# Side-chain swaps in a minibinder against a bacterial ferritin/DPS domain-containing protein

Target sequence: MENDGNFSDISKHQCLRDDNRESISPEQMLAELRADNRELTRCLRLTHVACEKHNDVATASSIENWIDETERRTWFLSETVRDL

Starting binder sequence: MSEELKLLKELLEDLKGIDVGVEDEFFEGKKVKVKVVHRIYDSKDLSPEEREVIYKEMKKPIKLMSKYLKKEAKTLEKVIKKLEKKEKKEKKQ

A model of the two together, with the target as the first chain:
């Protein structure tokens, strides 16, 4: 019931009526990506512990690479936009 | 700004090629272009029971990675579009 749409209408009229006209800046968009990356990295680190517990060295190595690649992309995006 | 736009567009093309999933090992002497794909070796390093545990533990981070990579690509498209508009307005001056 509460998620059927009346809360969507309230959100749309309260804060989000002007949202498309004020659009999120590139910097804010990148900040959101950085927050998502921190959550993914946290989850990957927990899974890494599970892999080491079961001696799955190959999977643990893949997780380490994924963390590094993800954080490098996010850092590159942030630096590139800021260094205009 | 043109250099930064070029670099962002190259990164976007790399992101569009990424497909993330979990699958059993099947690279049988063939080399394919590898995307971000996790393979769980099933026969030499883990028992079937251990493999099932790892597979279950990998579901959440793989789903999150797939979600966030798609979001990164979409967000990067928006950033590129905004920067292109800004660059065109500056050149008209």
């Amino acid at each position: 019931m509460e998620n059927d749409g009346n809360f969507s209408d309230i959100s749309k009229h309260q804060c989000l009526r002007d949202d498309n006209r004020e659009s999120i800046s590139p910097e804010q968009m990148l900040a959101e990506l950085r927050a998502d990356n921190r959550e993914l990295t946290r989850c990957l680190r927990l899974t890494h512990v599970a892999c080491e517990k079961h001696n799955d060295v190959a999977t643990a190595s893949s997780i380490e690479n994924w963390i590094d690649e993800t954080e490098r992309r996010t850092w590159f995006l942030s630096e590139t936009v800021r260094d205009l | 700004m043109s250099e930064e736009l070029k670099l962002l567009k190259e990164l976007l093309e790399d992101l569009k090629g990424i497909d993330v999933g979990v699958e059993d090992e099947f690279f049988e002497g063939k080399k394919v272009k590898v995307k971000v794909v996790h393979r769980i070796y099933d026969s030499k390093d883990l028992s079937p029971e251990e493999r099932e545990v790892i597979y279950k533990e990998m579901k959440k981070p793989i789903k999150l990675m797939s979600k966030y990579l798609k979001k990164e690509a979409k967000t990067l498209e928006k950033v590129i579009k905004k920067l292109e508009k800004k660059e065109k307005k500056e050149k008209k001056q």

## The site

The 93-residue minibinder lay across a largely helical face of the ferritin/DPS domain-containing protein. Its long helix 3 ran from target His54, past Cys43 and Leu40, to Met29 and Pro26. Its helix 1 covered target Phe76, Leu77 and Thr80, while its helix 2 met target Thr59 and Trp66.

All structures and binding effects described here came from a computer model, and none was measured. Each mutant carried several swaps and was compared with the parent, meaning the best design up to that point.

## L7G/T75D

L7G/T75D left predicted binding essentially unchanged. Binder Leu7 in helix 1 had rested against target Phe76, which glycine hardly reached. In helix 3, binder Asp75 kept threonine's contact with target Leu33 but lost Met29. Neither lost contact appeared essential, and the starting design remained the parent.

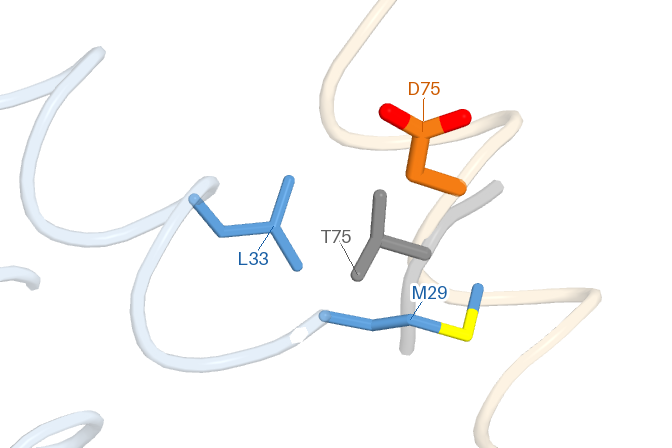
T75D beside target Met29 and Leu33, with the old side chain gray, the new one orange and target residues blue. Each close-up shows one of several predicted models, with close polar atoms joined by dashes; a bond that most other predictions lack is treated as absent in the text.

## M1F/L83M

M1F/L83M also made little difference to predicted binding. Binder Met1 and Leu83 had only grazed target Leu84. Both replacements packed against it, but binder Glu4 lost target Thr80 and Leu84, so one set of contacts may simply have replaced another. The swaps were not kept.

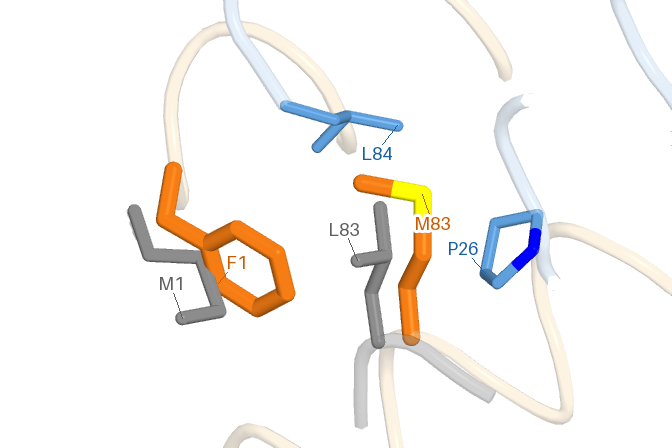
L83M and M1F with target Pro26 and Leu84.

## Y41I/I54L/K71W

The Y41I/I54L/K71W mutant was a poorer predicted binder and was dropped. In the parent, binder Lys71 formed salt bridges with target Glu32 and Asp36, binder Ile54 touched target Cys51, His54 and Asp56, and binder Tyr41 had no steady partner. Uncharged tryptophan cannot replace those bridges, a plausible cost, but the mutant could not be placed reliably on the target.

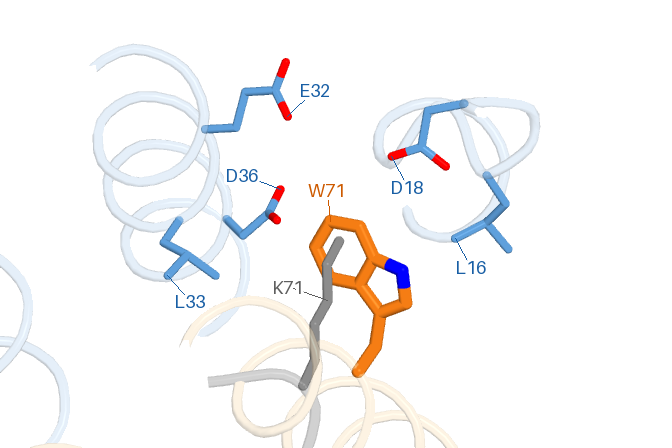
K71W near target Glu32, Leu33 and Asp36.

## L7N/E72K

L7N/E72K was predicted to diminish binding, so the parent stayed. Binder Glu72 had paired with target Arg73, and lysine would turn that attraction into repulsion. Binder Asn7 also brought a polar amide where leucine had met target Phe76. With no dependable model of the complex, both explanations remained inferences.

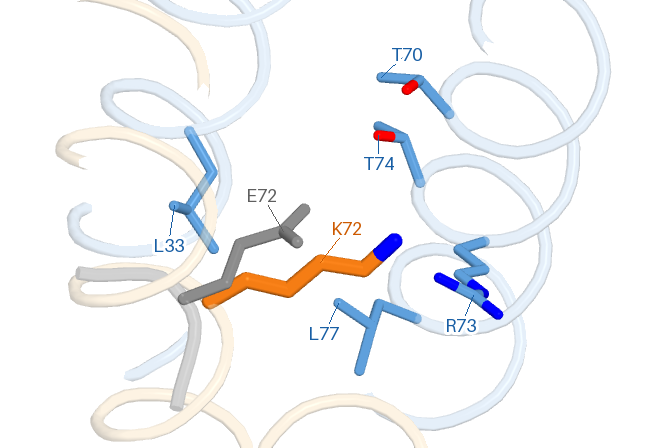
E72K near target Leu33, Arg73 and Leu77.

## L11W/L15E/L69W

L11W/L15E/L69W gave a large predicted loss and was discarded. Binder Leu11 had nestled among target Arg73, Phe76 and Leu77, while binder Leu15 and Leu69 just brushed that arginine. Two bulky tryptophans may have overcrowded this patch, although the mutant's placement was too uncertain to tell.

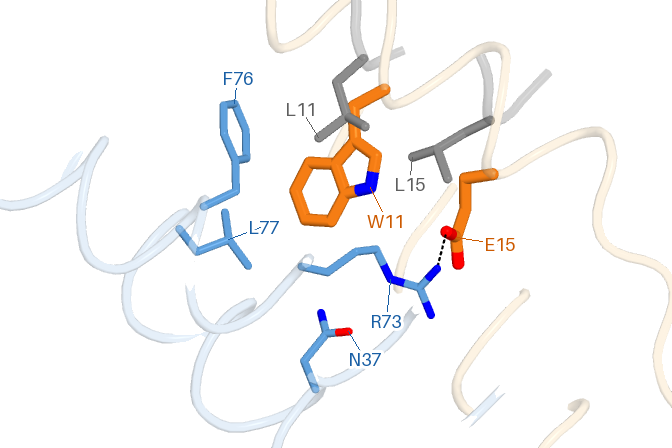
L11W and L15E with target Asn37, Arg73, Phe76 and Leu77.

## D14E/P61V/K78I

D14E/P61V/K78I improved predicted binding and became the parent. Binder Val61 kept proline's contacts with target Cys43 and Leu44, though not Thr47. Proline lacks the backbone NH needed for helical hydrogen bonding, so replacing it may have steadied helix 3. Binder Ile78, like the lysine before it, touched target Met29, and position 14 still had no steady partner. Elsewhere, binder leucines gained target Leu30, Leu33 and Leu40, while some packing around target Ala50 and His54 disappeared. No single swap could be credited.

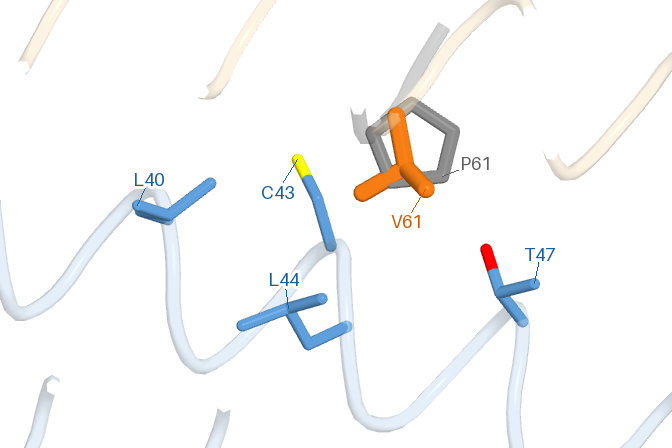
P61V with target Leu40, Cys43, Leu44 and Thr47.

## E57I/L83F

Predicted binding was sharply reduced by E57I/L83F, and neither swap was retained. Binder Glu57 had scarcely reached target Thr47, whereas binder Leu83 now lay against target Pro26 and Leu84. A rigid aromatic ring may have fitted poorly there, but no trustworthy complex emerged to show it.

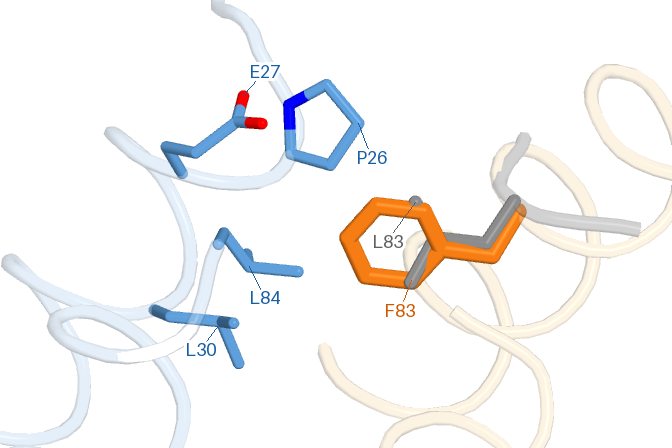
L83F among target Pro26, Glu27, Leu30 and Leu84.

## D42N/M65K

D42N/M65K made a better predicted binder, and both swaps were carried forward. Binder Lys65 preserved methionine's packing against target Leu40 and Trp66 and added a salt bridge to Glu69. Lysine's hydrocarbon stem and charged tip plausibly suited this border between nonpolar and acidic surface. Binder position 42 made no steady contact before or after, although an indirect effect remained possible. Binder Arg39 also gained a hydrogen bond to target Ser62.

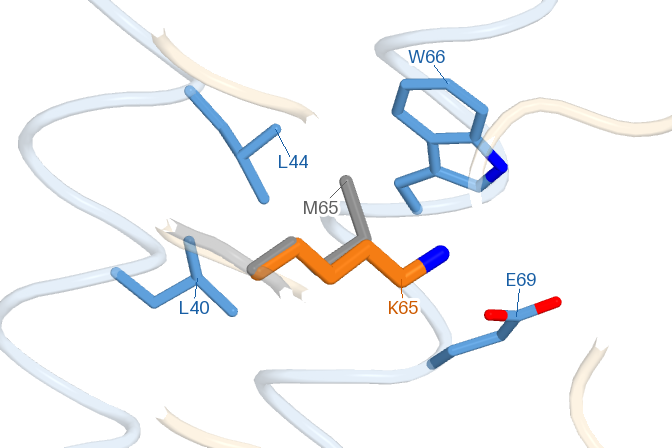
M65K with target Leu40, Leu44, Trp66 and Glu69.

## L7K/E50S/K82I

L7K/E50S/K82I was predicted to boost binding, and this mutant became the parent. Binder Ser50 kept glutamate's packing against target His54 and added a hydrogen bond to it, while binder Val53 regained the same histidine. Binder Lys7 still lay against target Phe76. Binder Ile82 held target Pro26 but gave up Met29 and a hydrogen bond to the Glu22 backbone. A closer fit around the histidine may have helped, as may added helix 1 contacts with target Leu30 and Leu77.

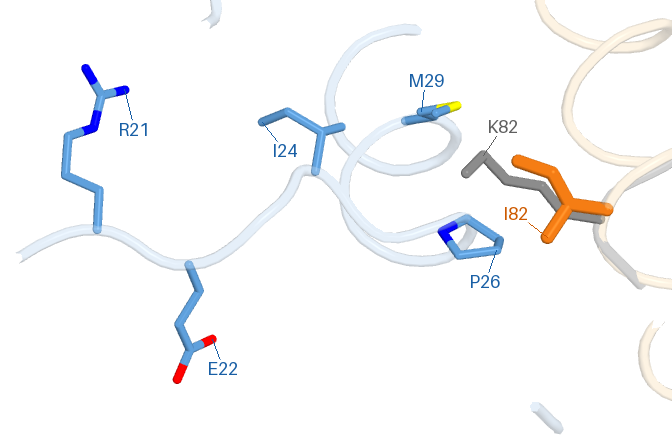
K82I near target Glu22, Pro26 and Met29.

## K7N/L83A

K7N/L83A produced a much poorer predicted binder and was rejected. Binder Asn7 still touched target Phe76, while binder Ala83 met target Leu84 instead of Pro26. The parent's salt bridge from binder Glu14 to target Arg72 vanished, as did its hydrogen bond from binder Glu23 to target Ser62. The shorter side chains may have let the whole binder shift.

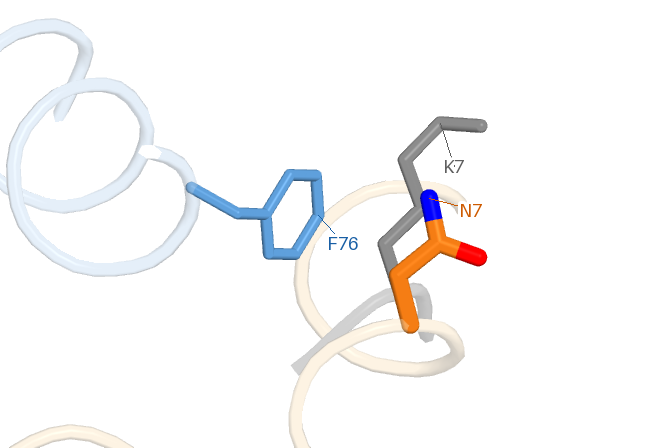
K7N beside target Phe76, with the old binder laid onto the new pose.

## E14V/V53Y/E72K

E14V/V53Y/E72K brought a large predicted loss, leaving the parent in place. Binder Val14 touched target Phe76 but could not bridge to Arg72. Binder Lys72 still packed against target Leu33, yet lost glutamate's hydrogen bond to Asn37 and salt bridge to Arg73. Binder Tyr53 added target Ala50 to its His54 contact. The new packing apparently could not make up for losing the acidic partners of both arginines.

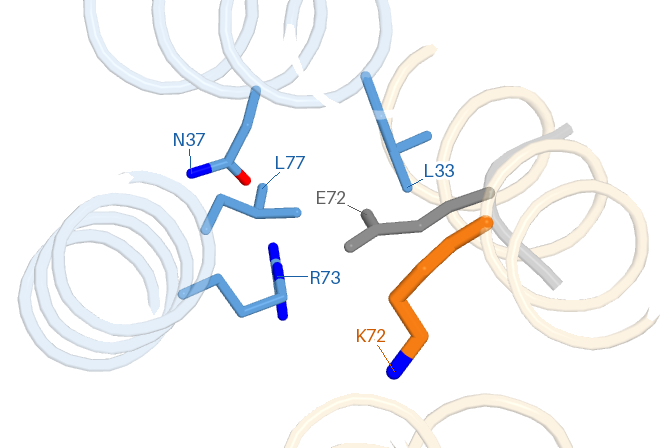
E72K with target Leu33, Asn37, Arg73 and Leu77.

## E10D/G29M/R51K

E10D/G29M/R51K reduced predicted binding and was set aside. None of these binder positions touched the target steadily before or after, so their own contacts did not explain the result. The effect may have been indirect, since binder Leu15, Glu23 and Ile40 lost target Arg73, Ser62 and Thr59, respectively.

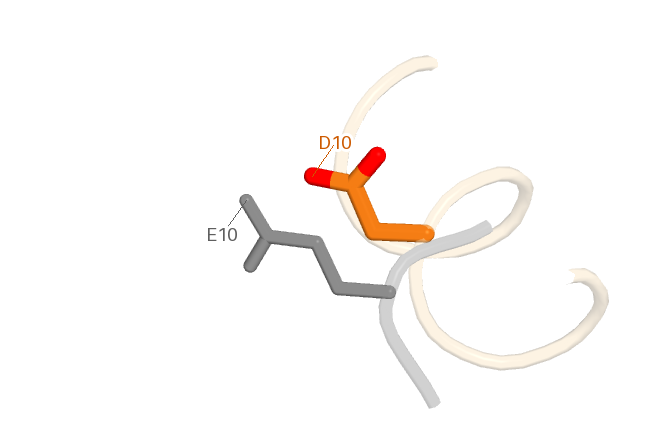
E10D, with no target residue near enough to be drawn.

## I54V/K63D

With I54V/K63D, predicted binding was about the same, and the parent stayed. Binder Val54, one carbon smaller than isoleucine, kept target His54, Asp56 and Thr59 but lost Ala50 and Cys51. Binder Met58 and Val61 picked up target Thr47, perhaps compensating. The charge reversal at binder position 63 involved no steady target contact.

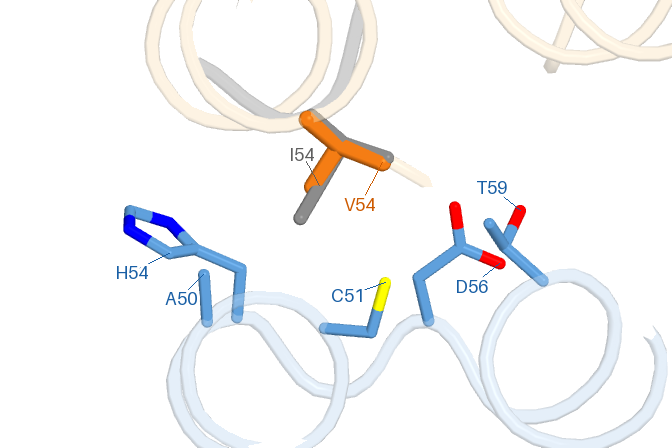
I54V with target Ala50, Cys51, His54, Asp56 and Thr59.

## H38A/I54V/E87L

H38A/I54V/E87L was likewise predicted to be roughly neutral and was not adopted. This time binder Val54 lost only target Ala50. Binder positions 38 and 87 had no steady partners in either parent or mutant. Taken together, the two Val54 mutants suggested that a smaller beta-branched side chain was tolerated here.

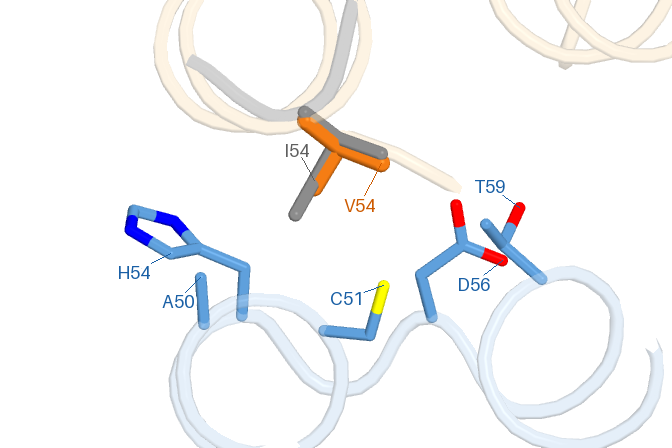
I54V in this mutant, amid target Ala50, Cys51, His54, Asp56 and Thr59.

## E14K/R39D/I54L

E14K/R39D/I54L was a poorer predicted binder and was not kept. Binder Lys14 lost the bridge to target Arg72. In helix 2, binder Arg39 had touched target Ala58 and hydrogen-bonded to Thr59 and Ser62, and the shorter aspartate did none of this. Binder Leu54 lost only target Thr59. The missing polar contacts offered a likely explanation, though the swaps could not be separated.

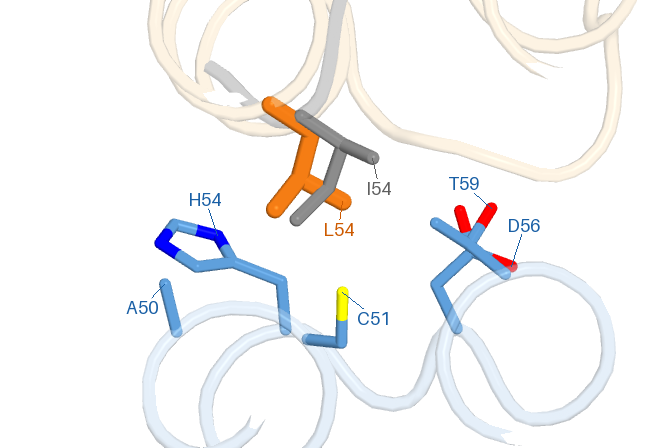
I54L with target Ala50, Cys51, His54, Asp56 and Thr59.

## E14K/G21A/L83F

E14K/G21A/L83F was predicted to diminish binding greatly and was discarded. Binder Lys14 again lost target Arg72, and binder Ala21, in a loop, lost glycine's faint touch on target Trp66. Binder Phe83 kept target Pro26 and added Leu84, but the hydrogen bonds from binder Glu23 and Arg39 to target Ser62 disappeared. Extra local packing may have come at the expense of fit elsewhere.

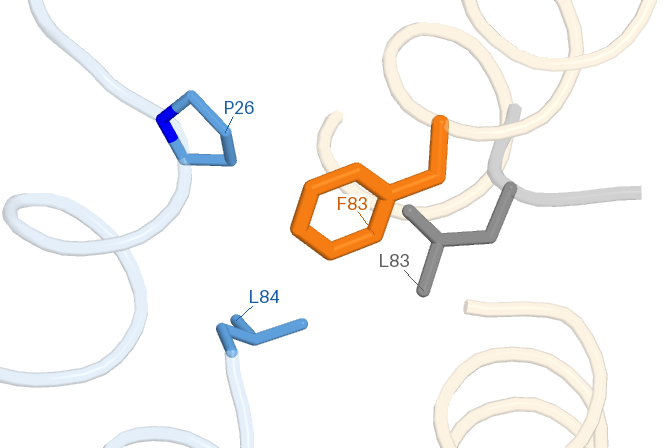
L83F beside target Pro26 and Leu84.

## K65Q/V79A

Predicted binding fell steeply with K65Q/V79A, so the parent was retained. Binder Gln65 packed against target Leu40 and Trp66 but lacked the charge to bridge to Glu69. Binder Ala79 kept target Pro26 and Met29 but no longer reached Leu30. Either the missing charge pair or the thinner hydrophobic packing could have been responsible.

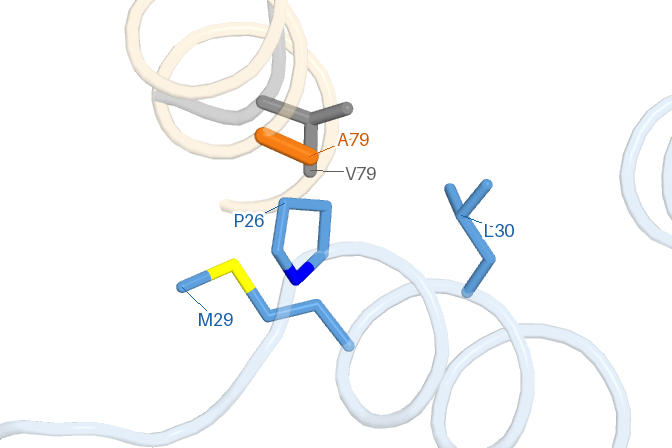
V79A with target Pro26, Met29 and Leu30.

## E4I/M58V/K65E

E4I/M58V/K65E gave a predicted loss and was rejected. Binder Ile4 removed a negative charge near target Asp83 but lost Thr80. Binder Val58 kept only Trp66 of methionine's target partners, losing Thr59 and Ile63. Binder Glu65 faced target Glu69 with a like charge in place of a salt bridge. These costs probably outweighed any relief at binder position 4.

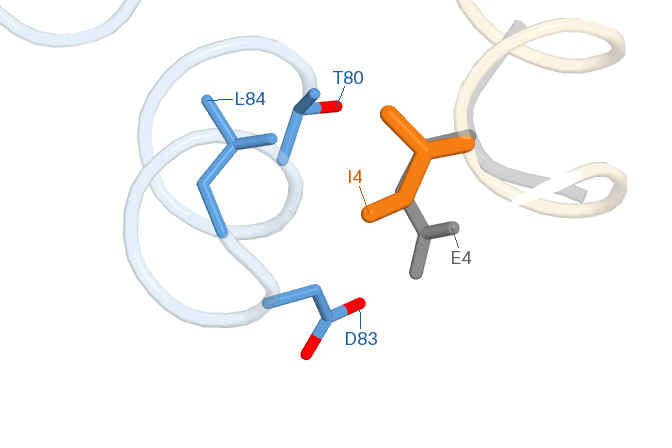
E4I near target Thr80, Asp83 and Leu84.

## The final design: L7K/D14E/D42N/E50S/P61V/M65K/K78I/K82I

The best design overall was the parent established by L7K/E50S/K82I, which also carried D14E/P61V/K78I and D42N/M65K. It was a far better predicted binder than the start, with a confidently modelled interface.

Final sequence: MSEELKKLKELLEELKGIDVGVEDEFFEGKKVKVKVVHRIYNSKDLSPESREVIYKEMKKVIKLKSKYLKKEAKTLEIVIKILEKKEKKEKKQ

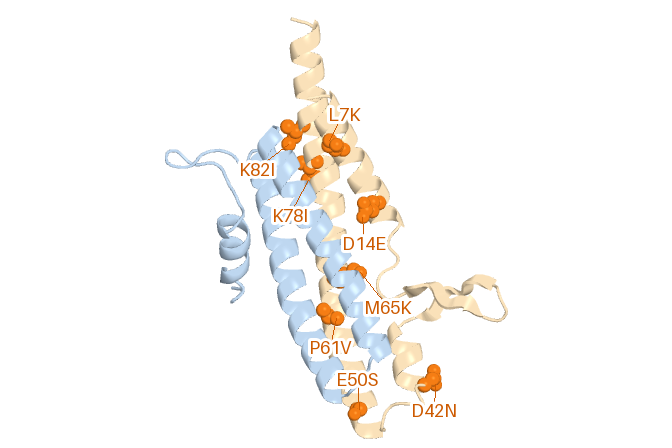
The final complex, with the target pale blue, the binder pale orange and side chains that differ from the start as orange spheres.

## What this target wants from a binder

The predictions favored a long nonpolar stripe on helix 3. Binder Ile54, Met58, Val61 and Leu64 covered the region of target His54, Trp66, Cys43 and Leu40, while binder Ile78, Val79, Ile82 and Leu83 covered the patch around target Pro26 and Met29. From helix 1, binder Leu8 and Leu11 added packing against target Leu30, Phe76 and Leu77.

Around that stripe, the favored design matched the target's charges: acidic binder Glu14 and Glu72 faced target Arg72 and Arg73, binder Lys65 faced target Glu69, and binder Lys71 faced target Glu32 and Asp36. Hydrogen bonds joined binder Ser50 to target His54, and binder Glu23 and Arg39 to target Ser62.

Because swaps always came in groups, the warnings were patterns rather than isolated effects. The predictions disfavored mutants that removed or reversed the charge at binder positions 14, 39, 65, 71 or 72, put tryptophan at 11, or shortened 58 or 79. Binder position 54 tolerated valine and position 83 methionine, whereas leucine at 54 and phenylalanine or alanine at 83 appeared only in poorer predicted binders.